Nanobody recognition of a pyridoxal phosphate-dependent enzyme

The target was a pyridoxal phosphate-dependent enzyme from Staphylococcaceae, or possibly one domain of it.

Target sequence: MNRYITRGIANNLPNILQHQLWQLVSEREQEQTKDNTLVDYFHIFQFNTHRNQLYIKHKQERPAYVKTQKANINQPININKVYIIREDDVDLSYYIMLLPNEY

Starting nanobody, numbered sequentially along its chain: QVQLQESGGGLVQAGGSLRLSCAASGTSRRFGRMGWYRQAPGKEREFVAAIAFVGITNYADSVKGRFTISRDNAKNTVYLQMNSLKPEDTAVYYCAVRPLGSRSDNPYDYWGQGTQVTVSS

Predicted starting complex, target first:
């Protein structure tokens, strides 16, 4: 399945963090499939710093889901939220990673 | 409520060009798939072209090489550039859209009112 990023993501989100978000989506989608739960197409990632450690809060709304973990980097970032959305077309399914202002 | 406004139709001689536009309003959501369909009198509505949010395009064989679909995501607008027009392209052209990230089984959720394109010999 193809994965796209916007210019805002490419210019502002470090590659290591992009890779981590993609892994979180893959892991969550596998969990939803294993549990026979409908896949929520909308993933919300929120970034917070606590005691000099960057954390990622991964959220979905339908059904409600929240999981927080350490980011694979500690460098400061100037983004507090990222979306990953799955889009199904007739002949093509893909993901797009984008900033809220690009949504 | 989502509203689609089509424009750019009209009368043109064979070999000519027209550019159709369809602007969406009444929502802050972006659209995923956007497309164009057409219906001539006495015929079934047929697929013309579609474009994904990320820009991947599909065309009916009858229009490949002559028509180009494009979109402006910031404006929620889809375009159809129609070149080398033929009398058989005469039809009412409809735009159709589907919200980004929809889990609906419908290929499109909203349809425009249509714009007439007439190609004379």
């Amino acid at each position: 399945m193809n994965r796209y990023i916007t210019r805002g993501i490419a210019n502002n989100l470090p590659n290591i963090l992009q890779h981590q978000l993609w892994q979180l989506v893959s892991e969550r989608e596998q969990e939803q499939t294993k549990d026979n739960t409908l896949v929520d197409y909308f993933h919300i990632f929120q970034f917070n710093t606590h005691r000099n450690q960057l954390y990622i809060k991964h959220k979905q709304e339908r059904p409600a889901y929240v999981k927080t973990q350490k980011a694979n980097i500690n460098q400061p970032i100037n983004i507090n939220k990222v979306y990953i959305i799955r889009e199904d077309d007739v002949d093509l399914s893909y993901y797009i990673m984008l900033l809220p202002n690009e949504y | 409520q989502v509203q689609l406004q089509e424009s750019g139709g009209g009368l043109v001689q064979a070999g000519g060009s027209l550019r159709l536009s369809c602007a969406a309003s009444g929502t802050s959501r972006r659209f995923g798939r956007m497309g164009w369909y057409r219906q001539a009198p006495g015929k079934e509505r047929e697929f013309v072209a579609a474009i994904a949010f990320v820009g991947i395009t599909n065309y009916a064989d009858s229009v490949k090489g002559r028509f180009t679909i494009s979109r402006d995501n910031a404006k929620n607008t889809v375009y159809l550039q129609m070149n080398s027009l033929k009398p058989e392209d005469t039809a009412v052209y409809y735009c159709a859209v589907r919200p980004l990230g929809s889990r609906s089984d419908n290929p499109y959720d909203y349809w425009g009112q249509g714009t007439q394109v007439t190609v004379s010999s």

All structures and outcomes described here are computed predictions, unverified by experiment.

Round 1. With R29M, R33Y and R103K, the nanobody was expected to bind less tightly. In CDR1, R29 had hydrogen-bonded to target Y103, while R33 had packed against target V90 and formed a salt bridge with D89. In CDR3, R103 had bonded to the backbone of target V39. The variant could not be placed reliably, and no single mutation could be blamed.

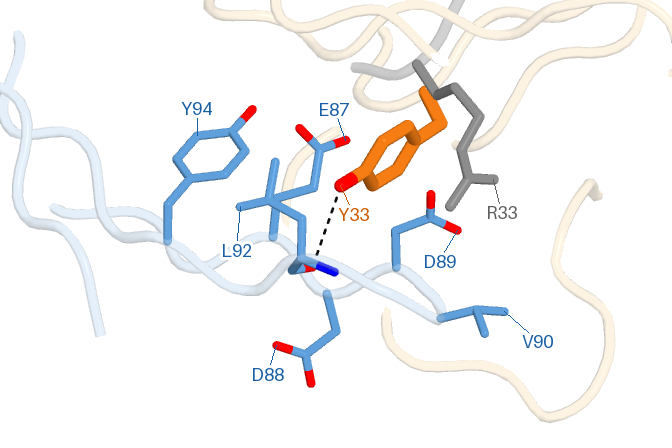
R33Y near target D89 and V90, with the old side chain gray, the new one orange and target residues blue. Here and below, any dashes link polar atoms that lie close in one sampled model; only those that persist from model to model count as bonds in the text.

Round 2. Our calculations indicated that V54I was roughly neutral toward complex formation. Either side chain at this CDR2 position rested against target Y4 and Y94, suggesting that the aromatic patch accommodated an extra carbon without rewarding it. The parent sequence was retained.

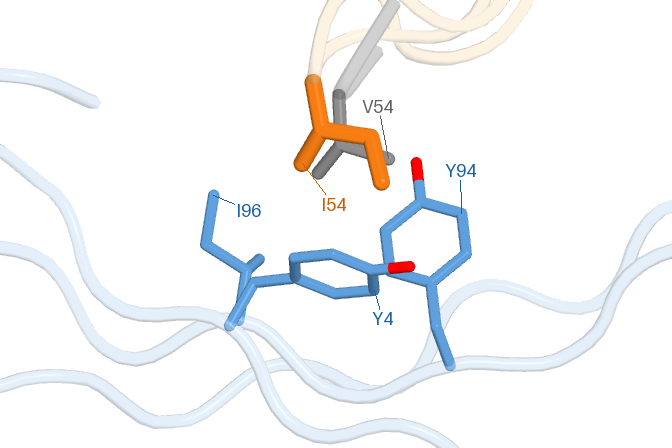
V54I beside target Y4, Y94 and I96.

Round 3. Against the parent sequence, R30A, R33M and L100R were predicted to lose on binding. Nanobody R30 had lain against target Y103, R33 against target D89 and V90, and L100 of CDR3 against target I85, E87 and Y103. No dependable pose emerged. A charge may have suited leucine's partly nonpolar site poorly, but its effect was not isolated.

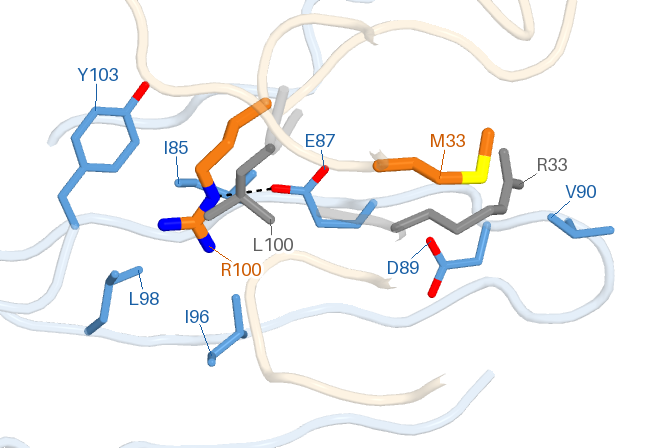
L100R and R33M with target I85, E87, D89, V90 and Y103.

Round 4. The mutations I56V and R98P lowered the predicted affinity. I56 in CDR2 had packed against target L92, whereas R98 in CDR3 had only grazed target E87 and D88. The variant's position was uncertain. Either reduced hydrophobic contact or proline's constraint on the loop could have been responsible.

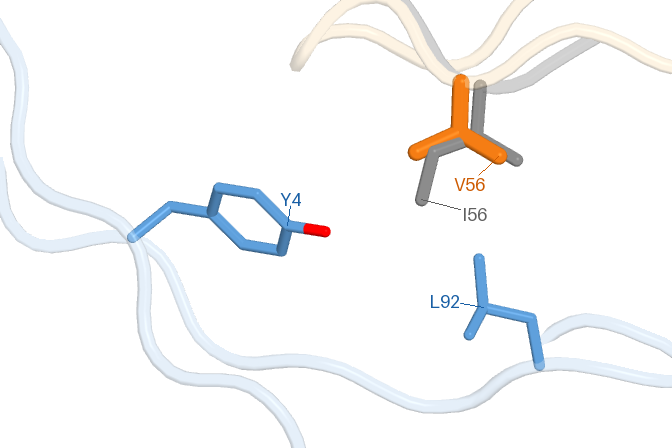
I56V near target Y4 and L92.

Round 5. With R30S, the nanobody was expected to bind more tightly, and the variant became the parent sequence. Serine preserved the packing against target Y103 and added a hydrogen bond to the backbone of target E102, probably because its short side chain held a hydroxyl at a suitable distance. Nanobody R29 also gained packing against target Y103, although nanobody R103 lost its bond to target V39.

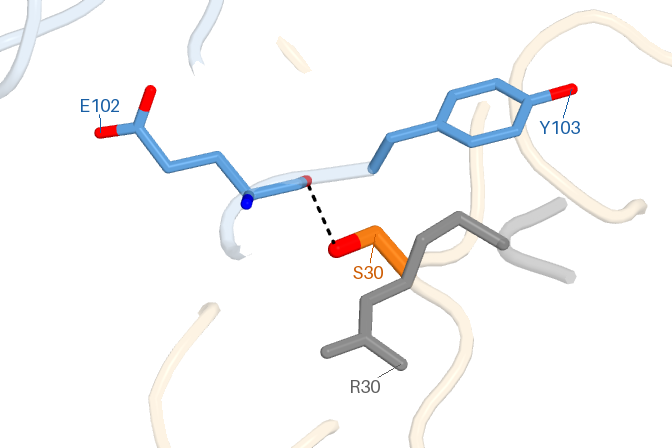
R30S beside target E102 and Y103.

Round 6. Our calculations indicated that R29I, R33Y and G101H strongly disfavored complex formation. Nanobody R29 had bonded to target Y103, R33 had rested on target D89, and the G101 backbone had bonded to target E87. No convincing arrangement was found. Isoleucine cannot form a side-chain hydrogen bond, and the two new rings may have crowded the interface.

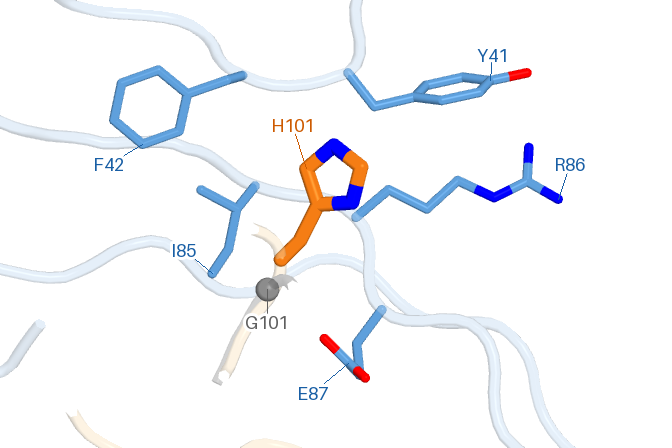
G101H near target Y41, I85, R86 and E87.

Round 7. Compared with the parent sequence, R33N lost ground in predicted binding. Asparagine packed against target D89 as arginine had, and nanobody N58 gained a hydrogen bond to target D91. These contacts did not explain the decline.

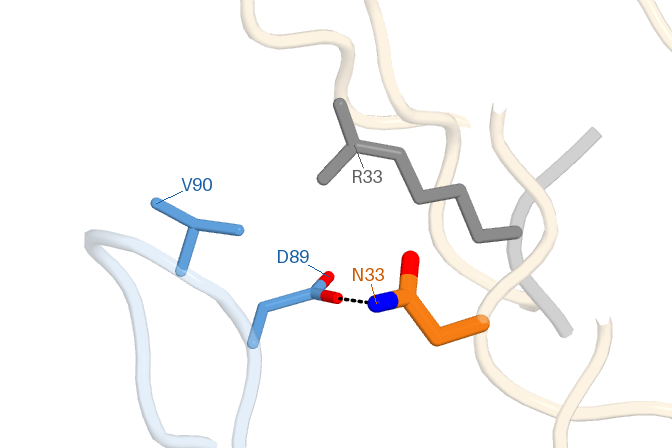
R33N beside target D89 and V90.

Round 8. The mutation R98K left the predicted affinity about level. Where arginine had merely brushed target D88, lysine donated a hydrogen bond to its backbone. The bond may only have repaid the cost of removing water from the charged amine. The parent sequence stayed unchanged.

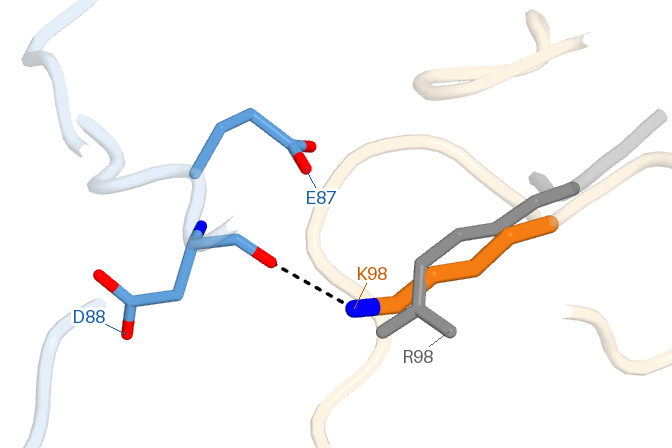
R98K beside target E87 and D88.

Round 9. With F53L and L100F, the nanobody was expected to bind much less tightly. F53 in CDR2 had packed against target I96, and L100 against target I85, E87 and Y103. The variant had no reliable pose. Since both replacements remained hydrophobic, shape probably mattered at one or both sites.

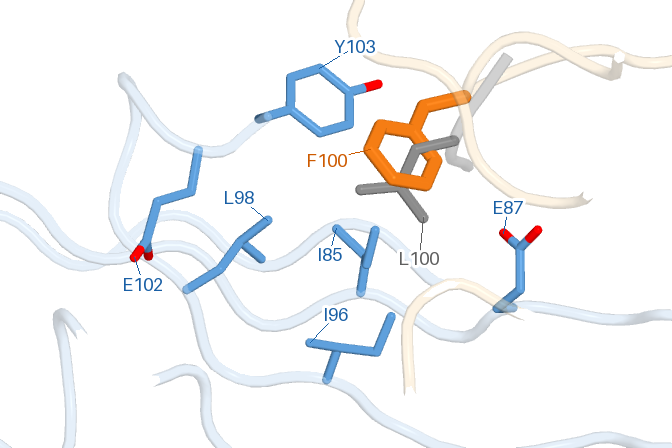
L100F, laid onto the earlier design's pose, near target I85, E87 and Y103.

Round 10. Our calculations indicated that S28I, S30R and A52P disfavored complex formation. I28 made no lasting contact where serine had grazed target Y103, and P52 kept alanine's packing against target Y94. R30 exchanged the hydrogen bond to the target backbone at E102 for one at Y103. The pose shifted, bringing nanobody F53 against target L98 and Y103 but separating nanobody I56 from target L92. Undoing R30S plausibly contributed to the loss.

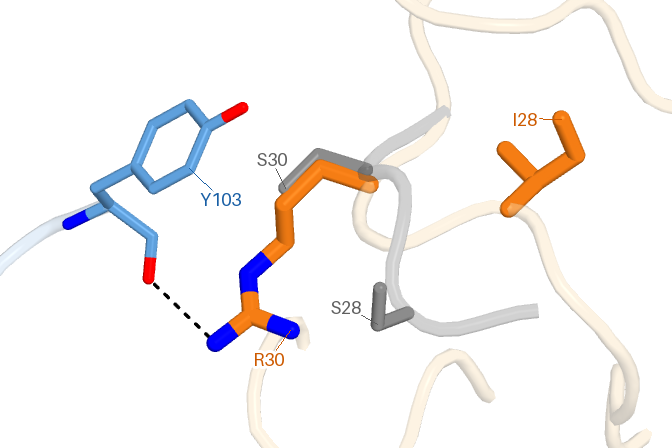
S30R and S28I near target Y103, with the old binder laid onto the new pose.

Round 11. Against the parent sequence, R33Q, F53S and V54M were predicted to lose heavily on binding. Nanobody R33 had contacted target D89, while F53 and V54 together had covered target Y4, Y94 and I96. The new complex could not be modelled with confidence. Removing the phenyl ring from this hydrophobic patch was one plausible cause.

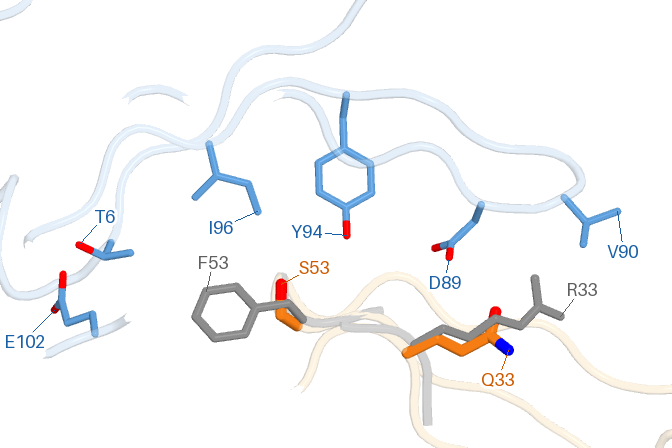
R33Q and F53S, laid onto the earlier design's pose, near target D89, Y94 and I96.

Round 12. The mutations R33G, V54I and Y108F raised the predicted affinity, and all three were carried forward. G33 only skimmed target E87 and D89, and I54 kept valine's contacts with target Y4 and Y94 but not I96. In CDR3, F108 packed against target V90, whereas tyrosine had made no stable contact. Nanobody framework residue F47 also reached V90. Aromatic cover for this nonpolar loop residue may have driven the gain, although no mutation could be credited alone.

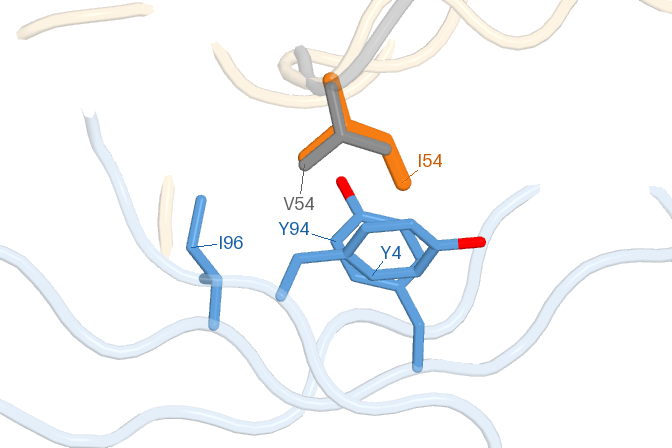
V54I with target Y4, Y94 and I96.

Round 13. With G101S and F108G, the nanobody was expected to bind less tightly. S101 preserved the backbone hydrogen bond to target E87, but G108 lost contact with target V90, a possible source of the decline. Nanobody R103 traded its bond to the backbone of target R86 for packing against target F42 and a salt bridge with E61, and nanobody R98 bonded to the backbone of target D88. These additions apparently did not compensate.

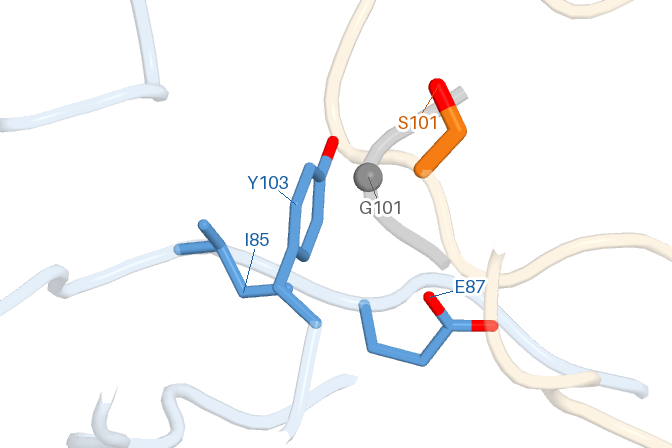
G101S near target I85, E87 and Y103.

Round 14. Our calculations indicated that G32S and G33P strongly disfavored complex formation. Both glycines had touched the target only lightly. S32 gained a hydrogen bond to target Y94, and P33 grazed target D89. Nanobody L100 lost its packing against target I85, while R103 exchanged its bond to target R86 for a salt bridge with D40. CDR1 may have needed a backbone conformation that glycine adopts more readily.

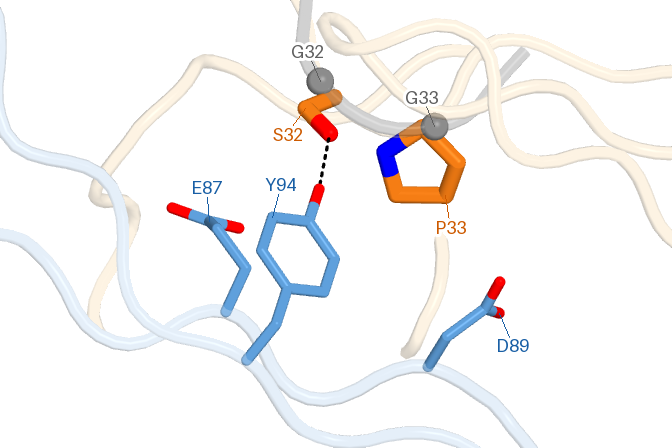
G32S and G33P near target E87, D89 and Y94.

Round 15. Against the parent sequence, R98K and D105P were predicted to win on binding, and both were kept. K98 again turned a glancing contact into a hydrogen bond with the backbone of target D88, while neither residue at nanobody position 105 engaged the target steadily. The G33 backbone gained a bond to target D89, and nanobody R103 lost its bond to target R86. Because R98K alone had been neutral, the gain may have depended on proline shaping CDR3 or on the mutations acquired since.

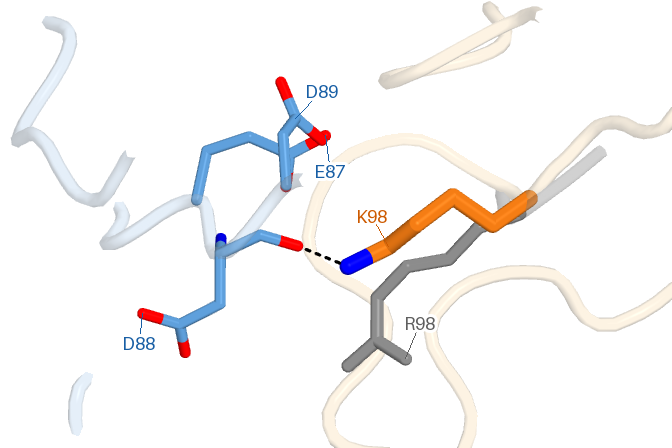
R98K with target E87, D88 and D89.

Round 16. The mutation F53G sharply lowered the predicted affinity. Glycine gave up the packing against target I96 and only brushed D89 and Y94, and neighboring A52 lost its hold on target Y94. Nanobody R103 gained a salt bridge with target D40 but approached the like-charged R62. The phenyl ring thus appeared both to supply hydrophobic contact and to seat CDR2.

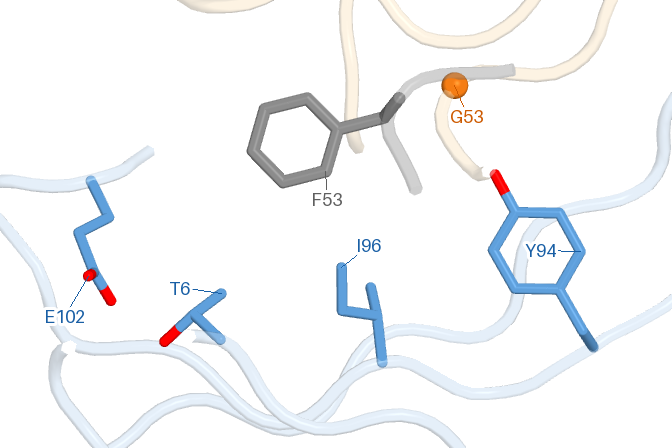
F53G near target T6, Y94, I96 and E102.

The best design came from round 15. It carried R30S, R33G, V54I, R98K, D105P and Y108F, had a confidently modelled interface, and was predicted to bind far better than the starting nanobody.

Final sequence: QVQLQESGGGLVQAGGSLRLSCAASGTSRSFGGMGWYRQAPGKEREFVAAIAFIGITNYADSVKGRFTISRDNAKNTVYLQMNSLKPEDTAVYYCAVKPLGSRSPNPFDYWGQGTQVTVSS

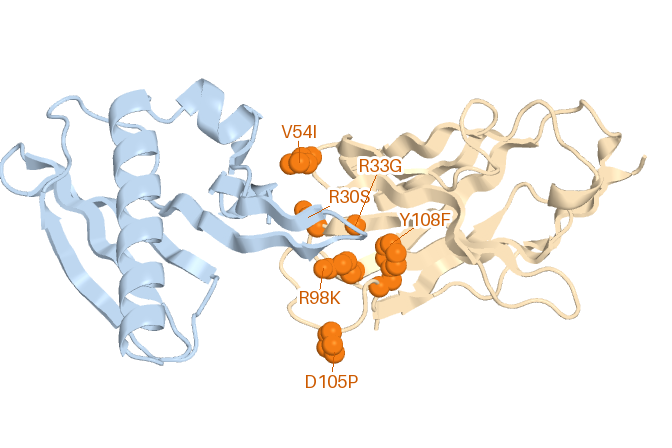
The whole final complex, with the target pale blue, the nanobody pale orange and side chains that differ from the start shown as orange spheres.

The predictions favored a binder that covered the target's strands with well-fitted hydrophobic side chains. The clearest case was aromatic F53 on target I96. Alongside it, A52 lay on target Y94, valine or isoleucine at 54 on target Y4 and Y94, I56 on target L92, and L100 on target I85, E87 and Y103. Nanobody F47 and F108 added aromatic cover for target V90.

The favored polar contacts often involved backbone atoms. A small serine at 30 bonded to the backbone of target E102, and K98 to that of target D88, while the backbones of G33 and G101 bonded to target D89 and E87, respectively. Nanobody R29 engaged target Y103, and nanobody R103 formed a salt bridge with target D88 despite lying near target R86.

The predictions argued against removing the ring at nanobody position 53, and against arginine at 30 or asparagine at 33. Replacing L100, stripping the side chain from 108, or substituting the glycines at 32, 33 and 101 also fared poorly, though these mutations were tested only in combinations. An added hydrogen bond or salt bridge did not by itself ensure better predicted binding.